A tryptophan on one of the target's helices is the landmark of this site, with greasy helical side chains around it and a proline and phenylalanine close by. The target is a VapC family toxin from a type II toxin-antitoxin system in Cytophagales, and the binder is a 112-residue nanobody. Every structure here is a prediction, and every effect on binding is a computed judgment of the modelled interface, not a measurement.

Target sequence: MTLMRLWMISRTICKCMKYLLDMHVLLWLLEDDTLIPVETLINLKKPVNRLSVSIVSIWEIGIKQSLGKLSLTRSIQDIINELPNLSIALMPILPTHIIELTKLPFHHHDPFDRLLIAQSLSEGLTVVSKDAYFPLYSISVKWK

Starting nanobody: EVQLVESGGGLVQAGGSLRLSCVASGIPVSLTAIAWYRQPPGNERDWVATIFMFIPEYADSVKGRFTVSRDNAKNTLYLQMNSLEPEDTATYYCWDNILKIWGQGTLVTVSS

Numbering runs straight along each chain, with no antibody scheme. At the start, the binder's Phe52 in CDR2 lies against target Val56, Trp59, Pro111 and Phe112. In CDR1, Leu31 hydrogen-bonds through its backbone to target Trp59 and touches Ile63. CDR3 puts Ile98 against target Ile63, Lys64 and Phe112, and Leu99 against target Leu67 and Lys69. The binder's Glu57 and Lys100 form salt bridges with target Arg114 and Asp110, respectively. All edits are in the binder, and each mutant is compared with the baseline, meaning the best design so far.

The Ala33→Gly/Phe52→Leu mutant is a drop, predicted to bind much worse. Ala33 in CDR1 rests on target Pro111, which Phe52 also covers, so both edits take material off the same patch. That may leave too little to seat this binder, but the mutant has no reliable pose to check.

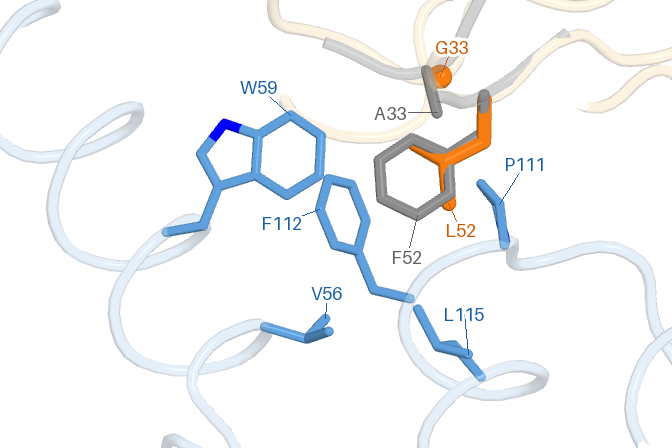
Phe52→Leu and Ala33→Gly by target Trp59, Pro111 and Phe112, with old side chains gray, new ones orange and target residues blue. Throughout, dashed lines are the polar contacts of just the one model drawn; a bond that most other predictions lack is treated as absent in the text.

Phe52→Arg/Leu99→His may render the binder far less potent than the baseline, going by the prediction. The model cannot place it with confidence. Arginine brings a charge to the nonpolar patch around target Pro111 and Phe112, a likely penalty, while histidine in CDR3 is a more polar neighbor for target Leu67.

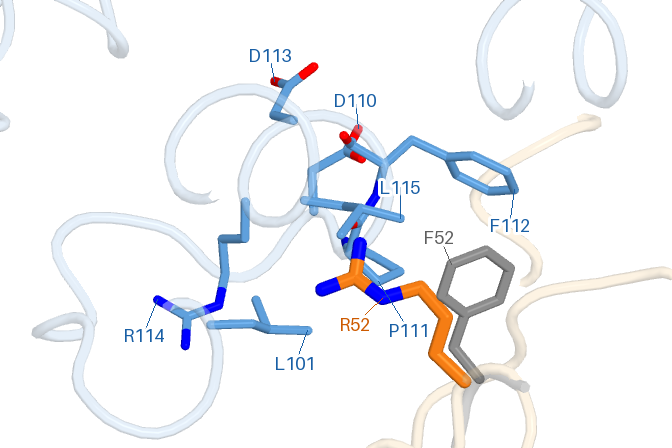
Phe52→Arg laid onto the earlier pose, near target Pro111, Phe112 and Arg114.

Here Leu31→Gln/Phe52→Ser lowers predicted binding sharply, and again no dependable pose emerges. The old side chains cover target Ile63 and the Trp59 patch. Their polar replacements would pay to shed water there and presumably get little back.

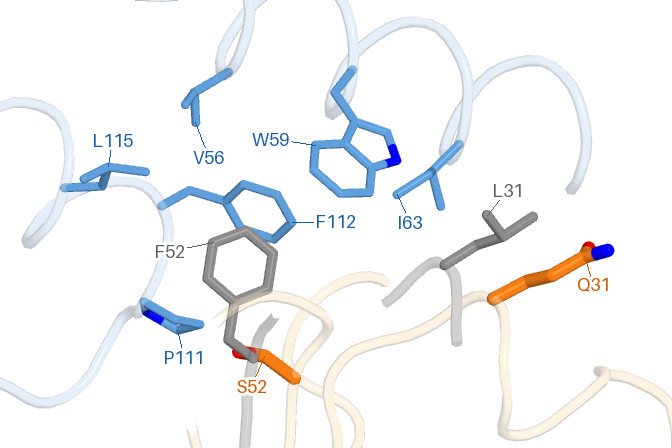
Phe52→Ser and Leu31→Gln near target Trp59, Ile63 and Phe112.

Leu31→Glu/Ala33→Trp is also a drop, with far weaker computed binding. Glutamate puts a charge where leucine meets target Ile63, and tryptophan needs much more room than alanine takes up against target Pro111. With no settled pose, either could be responsible.

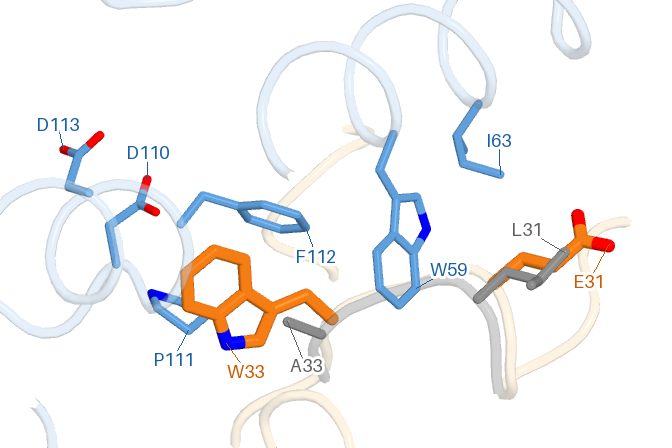
Ala33→Trp and Leu31→Glu laid onto the earlier pose, by target Trp59, Ile63 and Pro111.

Ile34→Leu/Asn97→Phe is predicted to make the binder far more potent, and it becomes the baseline. In CDR3, Asn97 touches only target Pro111, whereas Phe97 spreads across His109, Asp110 and Pro111. Aromatic rings sit well against proline and histidine, so this is the likelier source of the gain. Position 34 in CDR1 has no steady target contact either way, though it could help by adjusting the binder's own packing.

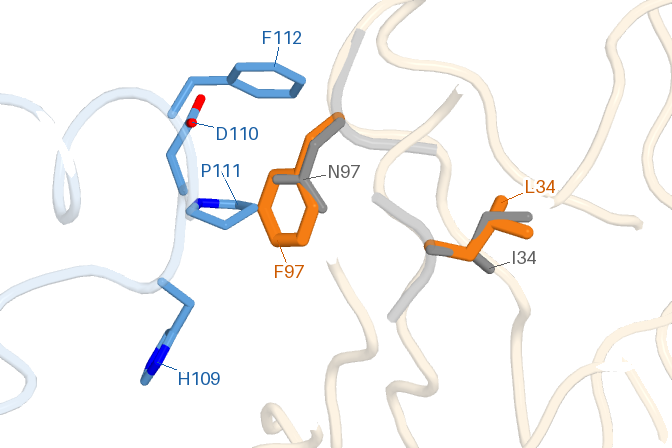
Asn97→Phe and Ile34→Leu, with target His109, Asp110, Pro111 and Phe112.

With Ile27→Asp/Leu31→Tyr, predicted binding falls. Ile27 leans on target Leu67, and Leu31 supplies the backbone bond to target Trp59 and the contact with Ile63. Neither replacement keeps a steady contact. The binder's Thr32 picks up target Trp59 and Ile63 while its Ala33 leaves Pro111, which suggests that CDR1 shifts once its aliphatic anchors are gone.

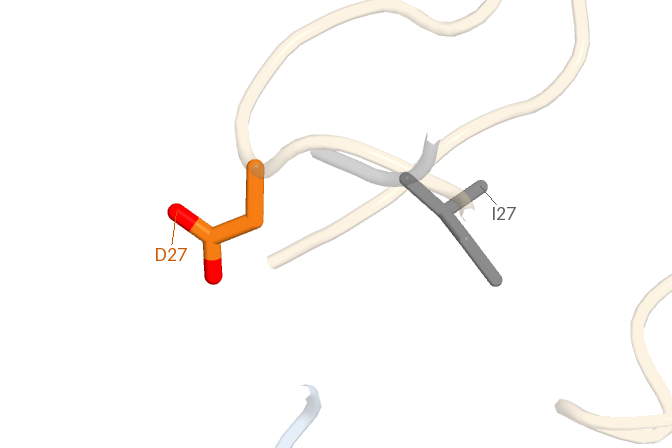
Ile27→Asp, with the old binder laid onto the new pose and no target residue close enough to draw.

The Leu31→Ile/Phe52→Leu/Pro56→Ile/Leu99→Met mutant is a keeper, predicted to bind better, and all four edits carry forward. Ile31 keeps the backbone bond and the contact with target Ile63, and adds packing against Trp59. Leu52 gives up target Val56 but holds Pro111 and Phe112, so this position need not be aromatic. Met99 meets target Leu67 and Lys69 as leucine does, and position 56 in CDR2 stays off the target. The binder's Glu57 also gains target Leu101. It looks like a closer fit from modest hydrophobic swaps, with no single edit to credit.

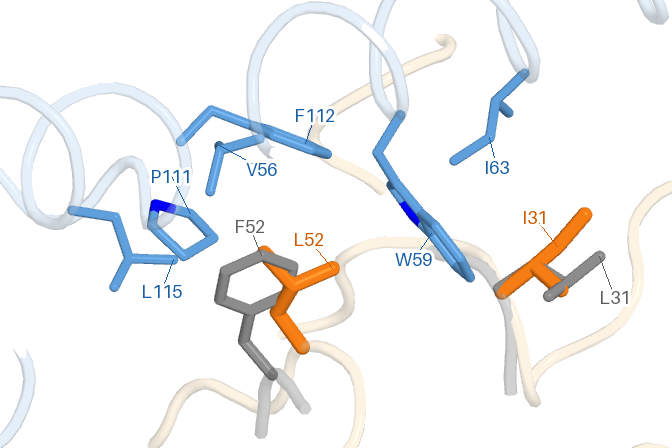
Phe52→Leu and Leu31→Ile among target Val56, Trp59, Ile63, Pro111 and Phe112.

Ile31→Leu/Leu52→Phe/Phe97→Asp/Met99→Ala may leave the binder much less potent, according to the model. The clearest suspect is Asp97, which loses target His109 and sets a negative charge beside target Asp110. Leu31 stops packing on target Trp59, Ala99 trades side-chain packing for a backbone bond to target Lys69, and the binder's Glu57 leaves target Leu101. Phe52 regains target Val56 and Trp59, and the binder's Lys100 bridges to target Asp110, but these evidently do not compensate.

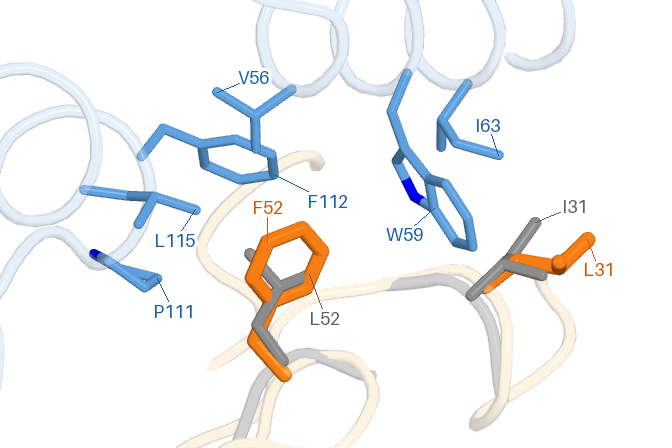
Leu52→Phe and Ile31→Leu near target Val56, Trp59, Ile63 and Phe112.

Here Leu52→Phe/Met53→Phe/Glu57→Asn/Met99→Ala reduces computed binding. Asn57 still touches target Phe106 but loses Leu101 and the salt bridge to Arg114, and Ala99 only grazes target Leu67 and Lys69. Those losses probably outweigh the new contacts of Phe52 with target Val56 and of the binder's Phe54 with target Ile98. Phe53 simply takes over methionine's contact with target Trp59.

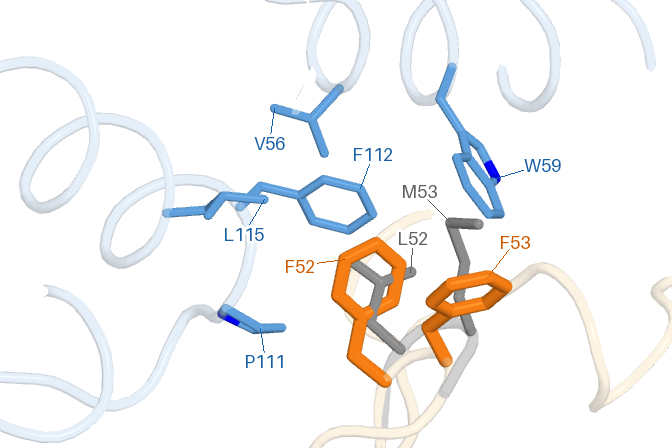
Leu52→Phe and Met53→Phe by target Val56, Trp59, Pro111 and Phe112.

The Thr50→Val/Met99→Leu mutant gets dropped, as it is expected to bind worse. Val50 in CDR2 meets target Pro111 just as threonine does, and Leu99 keeps target Leu67 and Lys69. The visible loss is between the binder's Glu57 and target Leu101, so the contacts explain little. Threonine's hydroxyl or methionine's flexibility may matter to the fit.

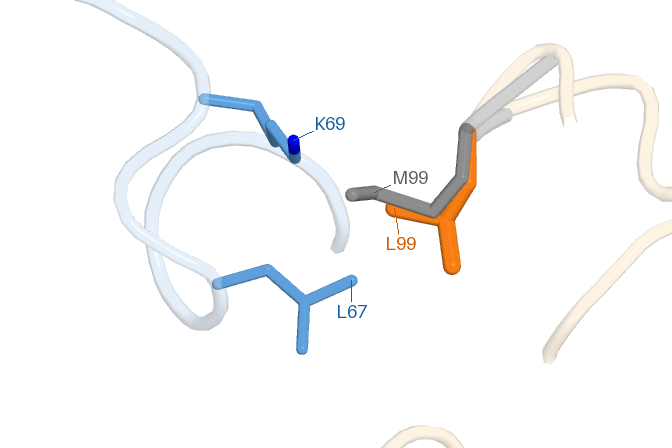
Met99→Leu beside target Leu67 and Lys69.

Ala33→Gly/Met53→Gly is predicted to render the binder more potent, making it the new baseline. Both positions give up packing: Gly33 only brushes target Pro111 and Phe112, and Gly53 is barely in reach of target Trp59. Meanwhile the binder's Leu52 gains Trp59, so removing bulk may let it settle further into the patch. Gly33 and Leu52 are the very pair that fares badly in the starting design, which shows how much the surrounding residues matter.

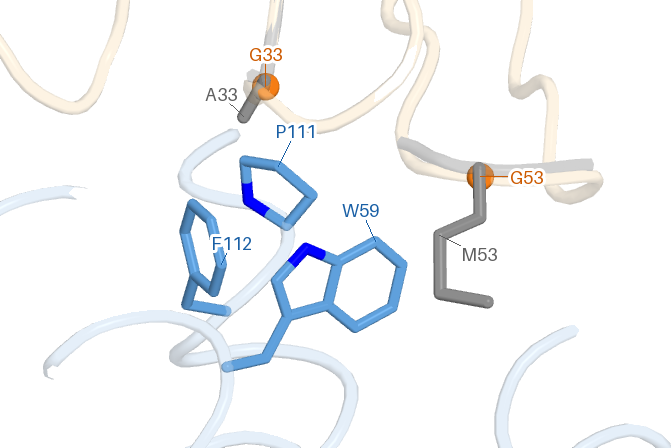
Ala33→Gly and Met53→Gly next to target Trp59, Pro111 and Phe112.

Making Gly33→Trp/Thr50→Arg cuts predicted binding heavily and leaves no trustworthy pose. Both edits replace small residues facing target Pro111 with very large ones, one of them charged. Crowding is the natural inference, and it fits the earlier mutant with Trp33.

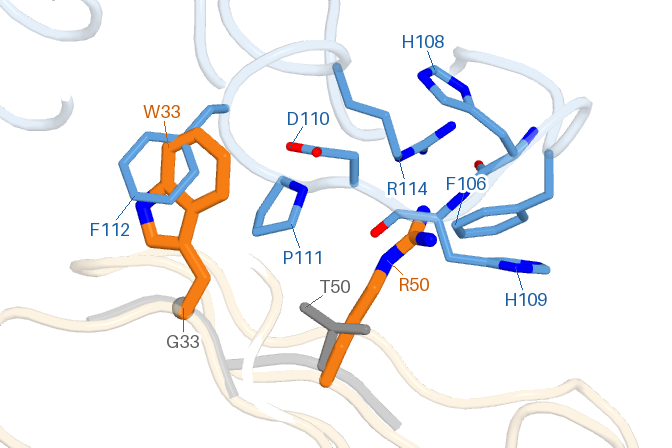
Gly33→Trp and Thr50→Arg laid onto the earlier pose, near target His109, Pro111 and Arg114.

Thr50→Gly/Gly53→Asp/Phe54→Pro/Ile55→Met is a drop, modelled as a much poorer binder. The binder's Ile55 spans target Ile98, Leu101 and Leu115, but methionine keeps only Leu101. Gly50 loses target Pro111, Asp53 finds no steady partner, and Glu57 slips off target Leu101. Position 54 has no steady contact before or after, though proline could reshape the loop. Much of CDR2 seems to loosen at once.

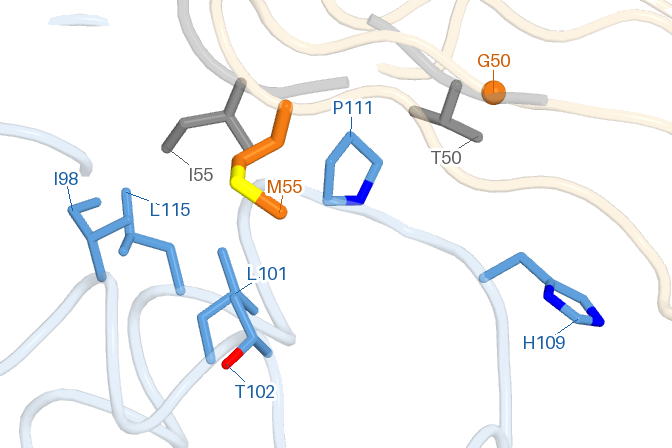
Ile55→Met and Thr50→Gly with target Ile98, Leu101, Pro111 and Leu115.

Thr50→Leu/Leu52→Val looks far less potent than the baseline in the prediction, with no confident placement. Both new residues are hydrophobic, so shape is the likelier issue. Leucine may crowd target Pro111, and valine may be too short to span target Trp59, Pro111 and Phe112.

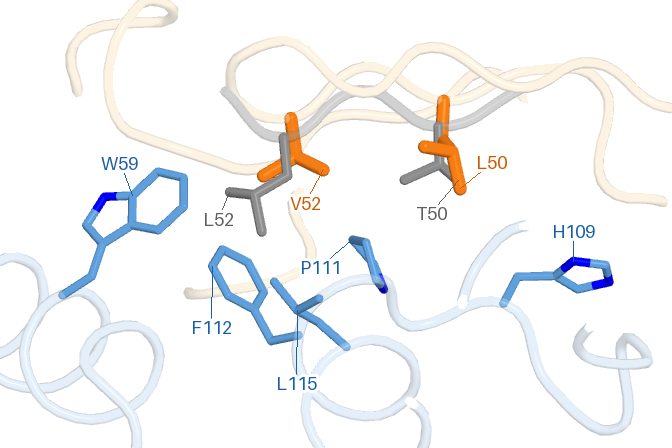
Leu52→Val and Thr50→Leu near target Trp59, Pro111 and Phe112.

Here Gly26→Leu/Thr32→Trp/Gly53→Val/Ile98→Trp lowers computed binding by a wide margin. The first three positions only skim target Leu67, Ile63 and Trp59, respectively, while the binder's Ile98 nestles among target Glu60, Ile63, Lys64 and Phe112. Every edit adds bulk, and tryptophan at that enclosed spot seems especially hard to fit, but there is no reliable pose to confirm it.

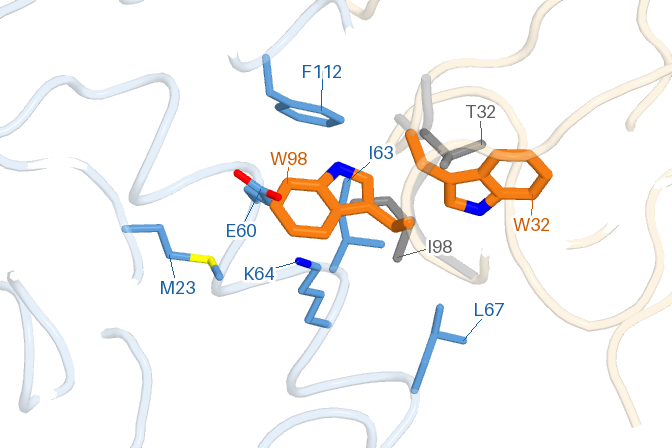
Ile98→Trp and Thr32→Trp laid onto the earlier pose, by target Glu60, Ile63, Lys64 and Phe112.

The Thr50→Ile/Leu52→Thr/Gly53→His/Phe97→Tyr mutant is a drop, with much weaker binding predicted and no settled pose. Thr52 offers target Trp59 and Phe112 a shorter, more polar side chain, while Ile50 and His53 add bulk on either side of it. Tyr97 adds a hydroxyl to the ring that lies on target His109, Asp110 and Pro111, but it cannot be judged separately.

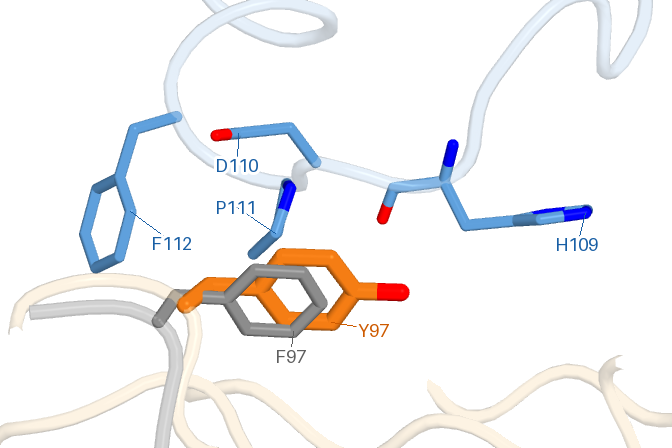
Phe97→Tyr against target His109, Asp110, Pro111 and Phe112.

Ile31→Trp/Leu52→Phe may make the binder far less potent, by the model's estimate. Trp31 loses the backbone bond to target Trp59 and only grazes Trp59, Ile63 and Ser66. Phe52 keeps leucine's partners, but the binder's Val2 comes off target Leu67, and its Ile55 off target Ile98 and Leu115. Such scattered losses suggest that the added bulk props the interface open.

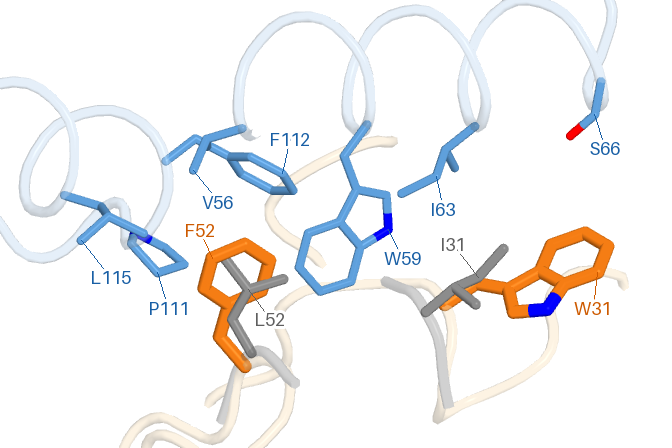
Leu52→Phe and Ile31→Trp near target Trp59, Ile63, Ser66 and Phe112.

With Leu52→Phe/Met99→Glu, predicted binding falls steeply. Phe52 retains target Trp59, Pro111 and Phe112, and Glu99 retains target Leu67 and Lys69 while adding a salt bridge to the lysine. The contacts do not account for the result. Possibly the bridge fails to repay the cost of holding a carboxylate against Leu67, or phenylalanine fits this version of CDR2 less well.

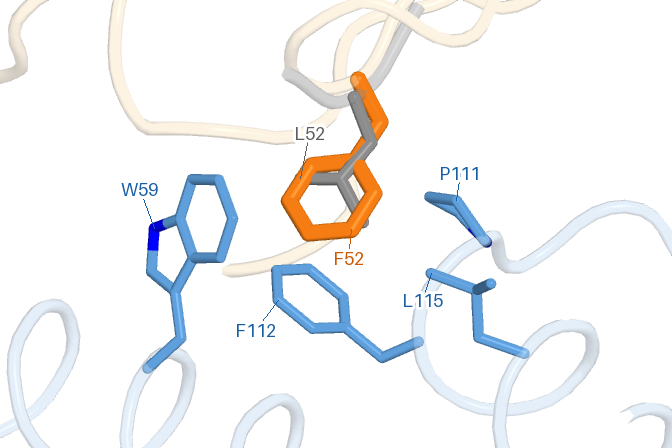
Leu52→Phe among target Trp59, Pro111, Phe112 and Leu115.

The best design overall is therefore the baseline reached with Ala33→Gly/Met53→Gly. Relative to the start it carries Leu31→Ile/Ala33→Gly/Ile34→Leu/Phe52→Leu/Met53→Gly/Pro56→Ile/Asn97→Phe/Leu99→Met. It is predicted to bind far better, and its modelled interface is confident.

Final nanobody: EVQLVESGGGLVQAGGSLRLSCVASGIPVSITGLAWYRQPPGNERDWVATILGFIIEYADSVKGRFTVSRDNAKNTLYLQMNSLEPEDTATYYCWDFIMKIWGQGTLVTVSS

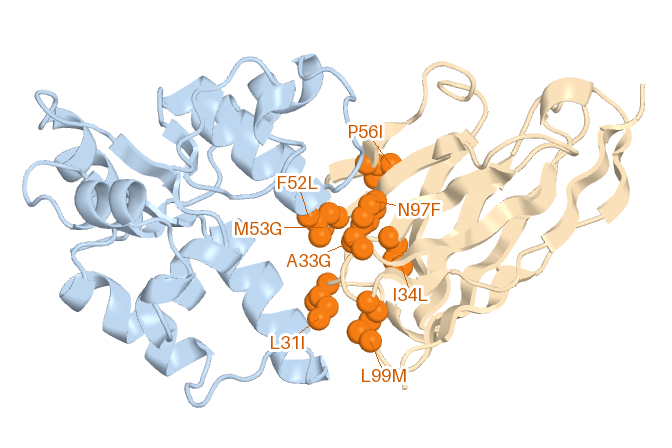
The final complex, target in pale blue and binder in pale orange, with side chains that differ from the start as orange spheres.

For this target, the predictions favor closely fitted hydrophobic side chains with room left around them, bearing in mind that no edit is tested alone. The core is binder Leu52 across target Trp59, Pro111 and Phe112, Phe97 over target His109, Asp110 and Pro111, and Ile31 on target Ile63 with its backbone bonded to Trp59. Around these, they favor a compact Thr50 and, in the final context, glycine at 33 and 53.

Aliphatic residues do the supporting work: binder Ile55 on target Ile98, Leu101 and Leu115, binder Ile98 by target Ile63 and Phe112, and binder Val2, Ile27 and Met99 around target Leu67. Framework Trp47 covers target Phe106 and His109, and the charge worth keeping is binder Glu57, paired with target Arg114.

What the predictions disfavor in the binder is large side chains at 31, 33, 50 or 98, polar or undersized ones at 31 or 52, and acids at 27, 97 or 99, even where a salt bridge is on offer.